# A nanobody against a potato inhibitor I protein

The surface covered by this nanobody was made largely of loops, with exposed backbone and hydrophobic side chains lying among charged residues. It belonged to the target, proteinase inhibitor I13 (potato inhibitor I) from Handroanthus impetiginosus.

Target sequence: MKNQTQILKSPMETIKHNNLRMPTQGLCEGKQSWPELVGYCGGIAVKIIEKESPGTHAIIVPPDQKNLPLNFVCGRVFVLVDEKGIVERIPIMG

Starting binder: EVQLVESGGGLVQTGGSLRLSCTASGSISRFGRMGWYRQVPGTQYELVAGIWDSDRTGYEDSVKGRFTISRDNAKNTLYLQMNSLKPEDTGMYYCAGVDRRSGAISWGQGTQVTVSS

Backbone model:
Amino acid sequence: MKNQTQILKSPMETIKHNNLRMPTQGLCEGKQSWPELVGYCGGIAVKIIEKESPGTHAIIVPPDQKNLPLNFVCGRVFVLVDEKGIVERIPIMG
Amino acid sequence: EVQLVESGGGLVQTGGSLRLSCTASGSISRFGRMGWYRQVPGTQYELVAGIWDSDRTGYEDSVKGRFTISRDNAKNTLYLQMNSLKPEDTGMYYCAGVDRRSGAISWGQGTQVTVSS
Repeated sequence: MKNQTQILKSPMETIKHNNLRMPTQGLCEGKQSWPELVGYCGGIAVKIIEKESPGTHAIIVPPDQKNLPLNFVCGRVFVLVDEKGIVERIPIMG
Repeated sequence: EVQLVESGGGLVQTGGSLRLSCTASGSISRFGRMGWYRQVPGTQYELVAGIWDSDRTGYEDSVKGRFTISRDNAKNTLYLQMNSLKPEDTGMYYCAGVDRRSGAISWGQGTQVTVSS
């Protein structure tokens, strides 16, 4: 069984009292922001995000949804759209 | 680099109110989302409330209905209105912002909130 002599301790275990446990987008791999997608149809933007960053899930947020999940999650991107379904804010990971 | 500075903490009795402010050295409109975190001594940091640049918000369950996050872009300031305070709200409160173009995170130094019974 064995293992891993602690060499594989994740940075998350060692950073509980450091800034790295707070919204640490510097620890998520890959692209963090899609400024170029403002003005796209939301469905198209979702496809572009997921194609460019495999394993990332883009979630359309309609204008009448006033609350979002509070937590920060690597691999999640909220795509905020207006009443016409057009991306209105820069999508960012988290 | 944008610096965030919290203020408005203090000692208050149970049931009281405080309004925290977080002022940025640059424009807070650069942040795609901002939030307030707290650390209760001996615990991990907890995200208490968040606001996105679309003004959508989110709250931790234990503060819903008591805390309100808001921002004033003209004053480059994020606020946390805390009402009906309880001793379990005691902690160091930090604001943070996520740059909308880069995803980089800025943190403040914190302001202490102490709620006495």

The structures were modeled rather than measured, so every effect on binding is a prediction. Residues are numbered sequentially along each chain, not by an antibody scheme. Each variant was built on, and compared with, the best binder so far, called the working design.

## CDR2, CDR3 and their surroundings

The first variant combined D53Q, T57V and G103P. In the binder's CDR2 loop, Asp53 had formed a salt bridge with target Arg89, and Thr57 had made backbone hydrogen bonds with target Lys66 and Leu68. In CDR3, Gly103 had grazed target Gln25 and Gln32. The mutations rendered the binder less potent in predicted binding. No reliable pose emerged, leaving the cause open, although proline may have distorted CDR3.

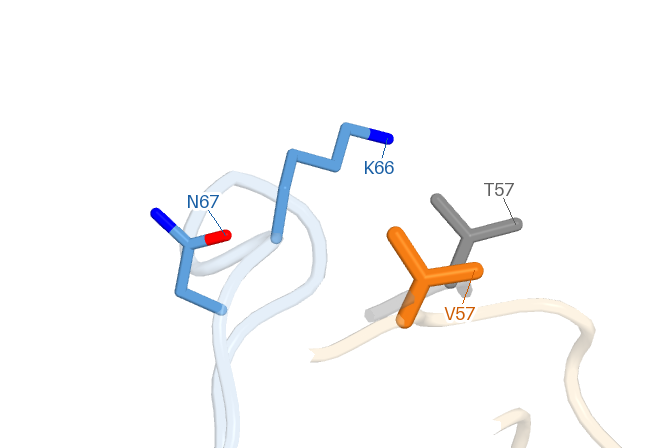
T57V is shown near target Lys66 and Asn67, with the old side chain gray, the new one orange and target residues blue. In every panel, a dashed line is a polar contact in that particular model; the text goes by what most predictions agree on, which may be fewer bonds.

I105Y replaced a CDR3 isoleucine that rested against target Thr24 and Gln25. For this variant, the predicted strength of binding persisted, and the working design was kept. The pose shifted, and the tyrosine only brushed target Pro23, Gln25 and Phe72, suggesting that its ring found little extra packing.

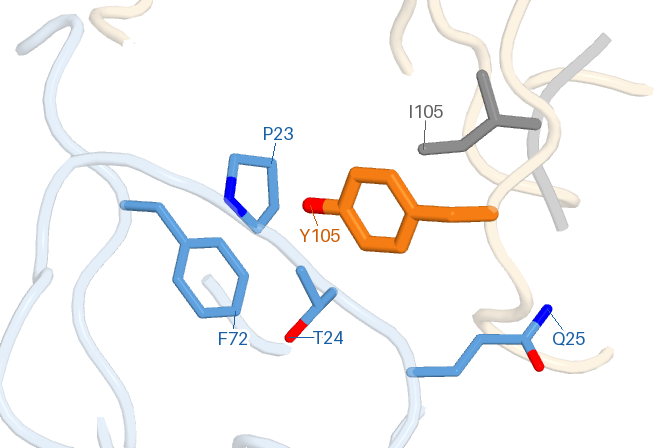
I105Y is shown with target Pro23, Thr24, Gln25 and Phe72.

Binder Gly50, in CDR2, lay just within reach of target Leu70. Binding was computed for G50E, and the mutation hurt it. The complex could not be modeled with confidence, but a long, charged side chain plausibly fitted poorly beside that leucine.

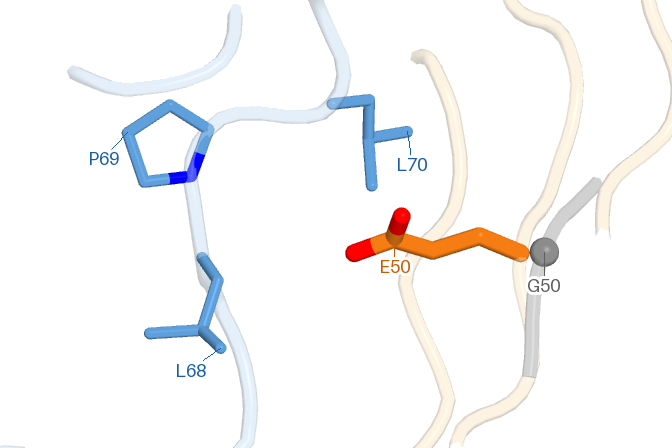
G50E is shown beside target Leu68, Pro69 and Leu70.

G32F, R101K and S102D came together. Binder Gly32, in CDR1, had skimmed target Ile92. In CDR3, the Arg101 backbone had hydrogen-bonded to target Ser33, and Ser102 had grazed target Gln32 and Ser33. The binder ended up with worse predicted binding. With no dependable pose, the effects of added bulk and altered charge could not be separated.

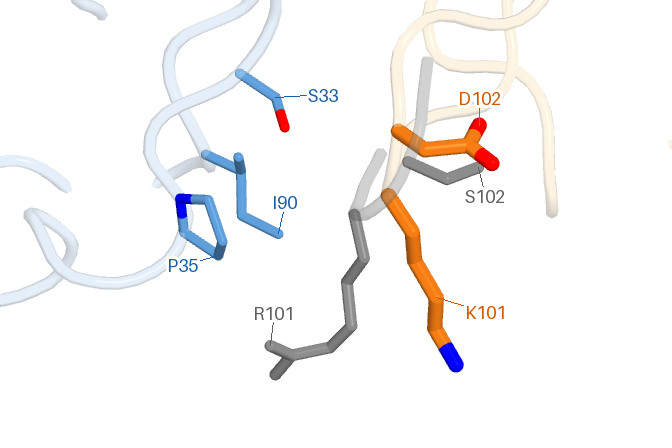
R101K and S102D are shown with target Ser33, Pro35 and Ile90.

D53A, S54A and V98A trimmed three binder side chains: Asp53 and Ser54 had leaned on target Arg89, and Val98 on target Ile92. With these in place, predicted binding was weaker than for the working design. No clear pose was found, and no single mutation could be blamed.

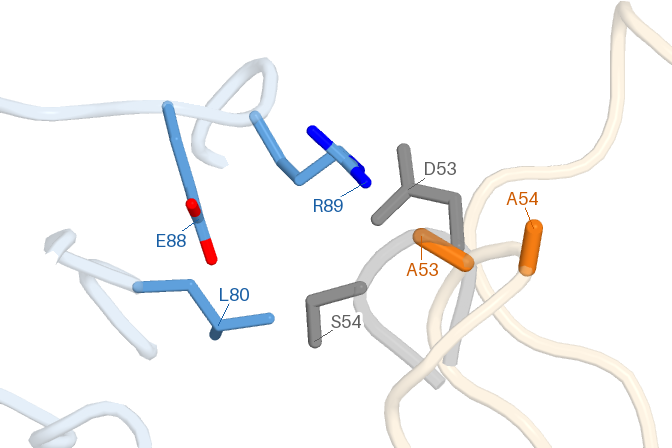
D53A and S54A are shown with target Leu80, Glu88 and Arg89.

D53L, G103S and I105G changed the binder's salt-bridge partner for target Arg89, its glycine near target Gln32, and its isoleucine against target Thr24 and Gln25. They were predicted to render the binder less potent. Its placement was uncertain, though glycine at 105 may have loosened CDR3.

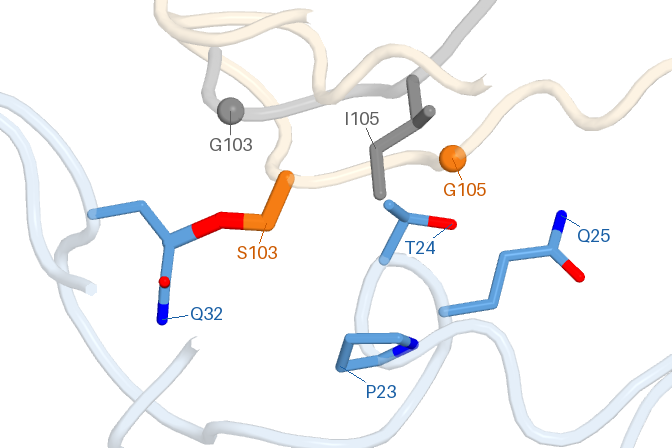
I105G and G103S are shown with target Pro23, Thr24, Gln25 and Gln32.

S54K and Y59N altered CDR2, where Ser54 had packed against target Arg89 and Tyr59 had brushed target Leu70. The computed strength of binding held, and neither mutation was carried forward. In a shifted pose, both new residues made only glancing contact with those partners, so neither original side chain seemed essential.

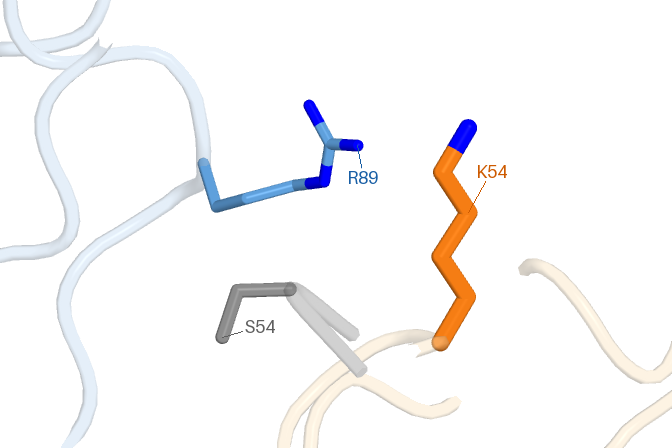
S54K is shown near target Arg89, with the old binder laid onto the new pose.

Next came G58P, V98P and G103N. Binder Gly58 had grazed target Leu68 and Leu70, Val98 had rested on target Ile92, and Gly103 had skimmed target Gln25 and Gln32. When binding was modeled, the combination hurt it and gave no trustworthy pose. Proline restricts the backbone and lacks an amide hydrogen, so either proline could have disturbed the local fold.

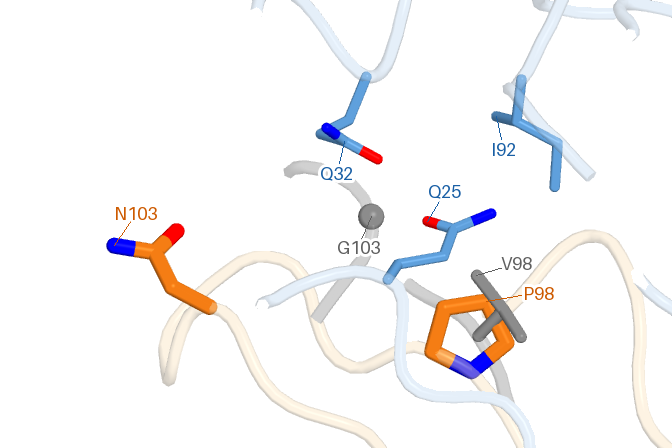
G103N and V98P are shown with target Gln25, Gln32 and Ile92, with the variant laid onto the earlier design's pose.

W52F and R56E changed two CDR2 residues that packed against target Leu68. Binder Arg56 had also touched target Val61, Lys66 and Leu80, hydrogen-bonded to the backbone of target Pro62 and Gln65, and formed a salt bridge with target Glu88. The binder ended up binding worse in the prediction, without a credible pose. Glutamate cannot donate those hydrogen bonds and may have been repelled by Glu88, but the smaller ring at 52 could also have contributed.

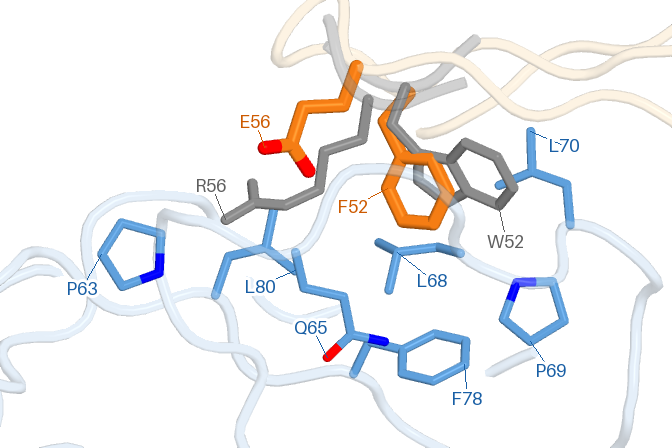
R56E and W52F are shown with target residues including Gln65, Leu68, Phe78 and Leu80.

A104E replaced a CDR3 alanine that scarcely reached target Gln25. With it in place, predicted binding was about the same, so the starting binder remained the working design. The glutamate made no lasting target contact, probably leaving its charge in solvent.

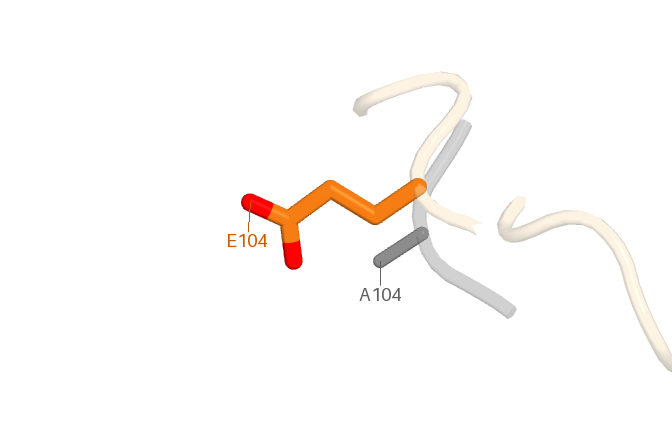
A104E is shown with no target residue close enough to be drawn.

## Around target Gln32, Ser33 and Ile90

D53G and R100A removed two charges. Binder Asp53 had paired with target Arg89, while binder Arg100 had packed against target Ile90 and hydrogen-bonded through its backbone to target Ser33. The pair rendered the binder far more potent in predicted binding, and this variant became the working design.

Binder Ala100 kept both contacts, which evidently needed no long side chain, while Gly53 only brushed target Arg89. The pose shifted, bringing binder Trp52 onto target Leu70 and binder Asp55 into a salt bridge with target Lys66, although binder Arg56 also approached that like-charged lysine. Smaller residues may have let the loops settle better, but neither mutation was tested alone. The salt bridge to Arg89 was dispensable here, so its loss was unlikely to explain the earlier Asp53 variants by itself.

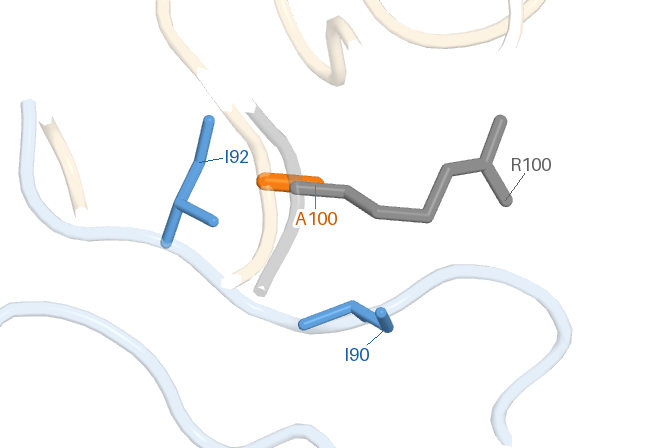
R100A is shown with target Ile90 and Ile92.

G103A added a methyl group where binder Gly103 had grazed target Gln32. The predicted strength of binding grew, and the mutation joined the working design. In a shifted pose, Ala103 packed against that glutamine, suggesting that the methyl filled a small gap. It may also have steadied the loop.

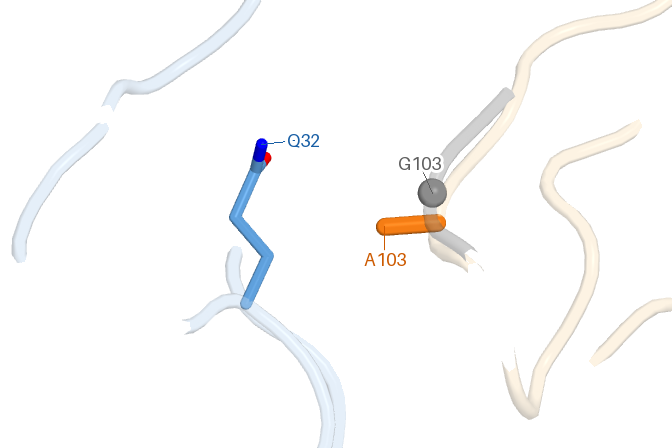
G103A is shown beside target Gln32.

## The CDR2 contact patch and the CDR3 loop

R56Y and I105F introduced two aromatic rings. Binder Arg56 had bonded to the target backbone and Glu88 while packing against target Pro63, Leu68 and Leu80, and binder Ile105 had touched target Thr24. The binder ended up with about the same predicted binding, and the pair was not kept. As the pose shifted, Tyr56 packed against target Val61, Gln65, Lys66, Leu68 and Leu80, and Phe105 against target Met22 and Phe72. Broader packing may have offset the lost polar bonds.

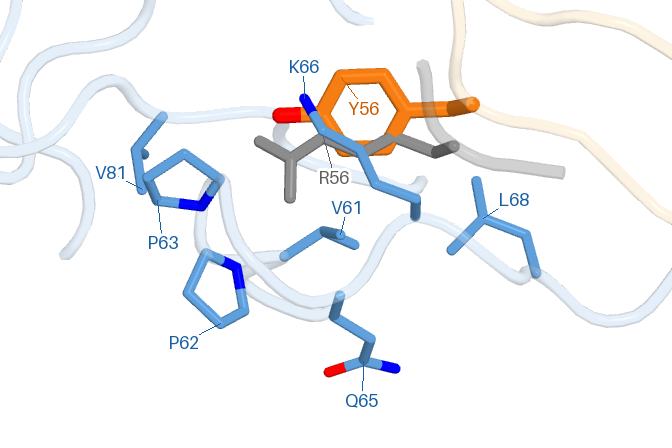
R56Y is shown with target residues including Val61, Gln65, Lys66 and Leu68.

R101Y and A104R followed. Binder Arg101 had rested on target Pro35 and Ile90, with a backbone hydrogen bond to target Ser33, while Ala104 had no steady partner. In the calculation, the pair neither helped nor hurt binding, and it was set aside. Tyr101 kept the same contacts despite a shifted pose, implying that they needed no positive charge. Arg104 gained packing and a hydrogen bond with target Thr24, and the contacts did not explain why no benefit followed.

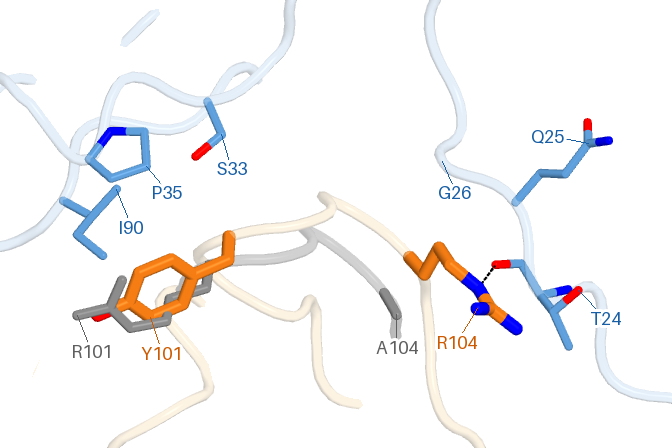
R101Y and A104R are shown with target residues including Thr24, Ser33, Pro35 and Ile90.

Y59V, V98T and A103M came together. Binder Tyr59 had brushed target Leu70, Val98 had packed against target Ile92, and Ala103 against target Gln32. With all three in place, predicted binding was stronger, and they were carried forward. Val59 stayed peripheral and Thr98 had no steady target contact, but Met103 reached across target Gln32, Ser33 and Ile92. In the shifted pose, binder Trp52 also met target Ile92, and binder Arg56 gained a hydrogen bond to the backbone of target Val81, while binder Arg101 lost its bond to target Ser33. Methionine's flexible, nonpolar chain was a plausible contributor, though this variant did not isolate it.

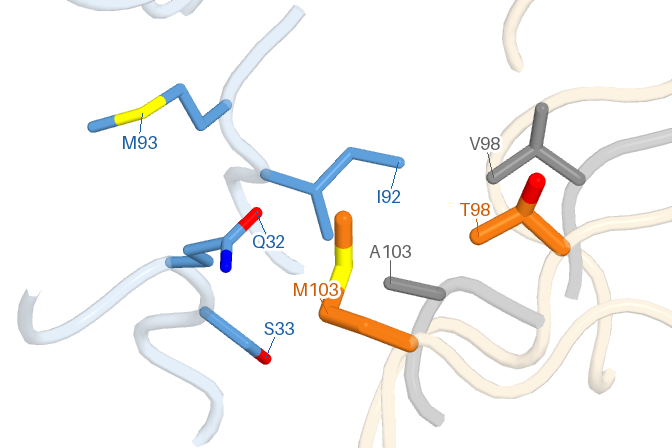
A103M and V98T are shown with target Gln32, Ser33, Ile92 and Met93.

M103T exchanged that methionine, lying against target Gln32, Ser33 and Ile92, for threonine. It rendered the binder far less potent in predicted binding and was discarded. No reliable pose remained. Since alanine had been accepted here, lost reach was probably only part of the cause, and threonine's hydroxyl or its branching near the backbone may have fitted poorly.

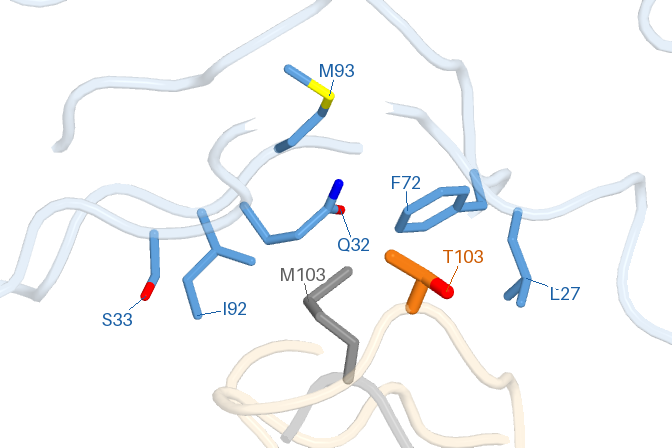
M103T is shown with target residues including Gln32, Ser33 and Ile92.

## The interface as a whole

The best design carried D53G, Y59V, V98T, R100A and G103M, and was predicted to bind far better than the starting binder, with a confidently modeled interface.

Final binder: EVQLVESGGGLVQTGGSLRLSCTASGSISRFGRMGWYRQVPGTQYELVAGIWGSDRTGVEDSVKGRFTISRDNAKNTLYLQMNSLKPEDTGMYYCAGTDARSMAISWGQGTQVTVSS

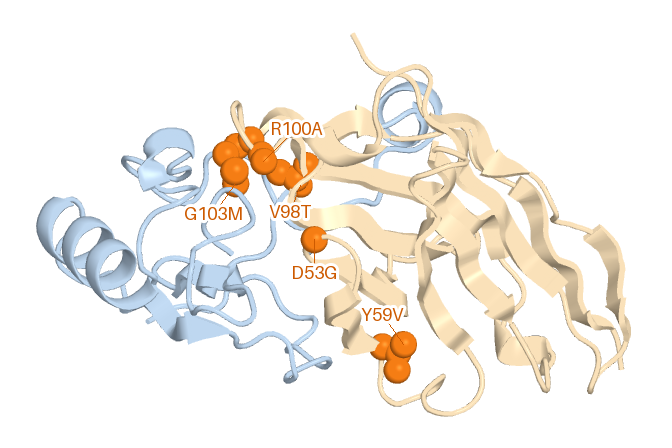
The whole final complex is shown with the target pale blue, the binder pale orange and side chains that differ from the start as orange spheres.

The predictions favored an interface carried largely by CDR2. Binder Trp52 laid a large aromatic ring against target Leu68, Phe78 and Ile92, Asp55 paired with target Lys66, and Thr57 matched backbone to backbone with the target. Position 56 suited a large side chain, either arginine with its polar bonds or, alongside I105F, tyrosine. Binder Arg33 in CDR1 and framework Tyr37, Leu47 and Trp107 added contacts but were never varied.

In CDR3, the predictions favored a nonpolar, unbranched residue at 103, with methionine in the best design, and alanine at 100 together with glycine at CDR2 position 53. Binder positions 54, 59, 101, 104 and 105 each tolerated some substitutions. The models argued against glutamate at 50 and especially threonine at 103. Less certainly, because those mutations came in groups, they also disfavored a negative charge at 56 and prolines at 58, 98 or 103.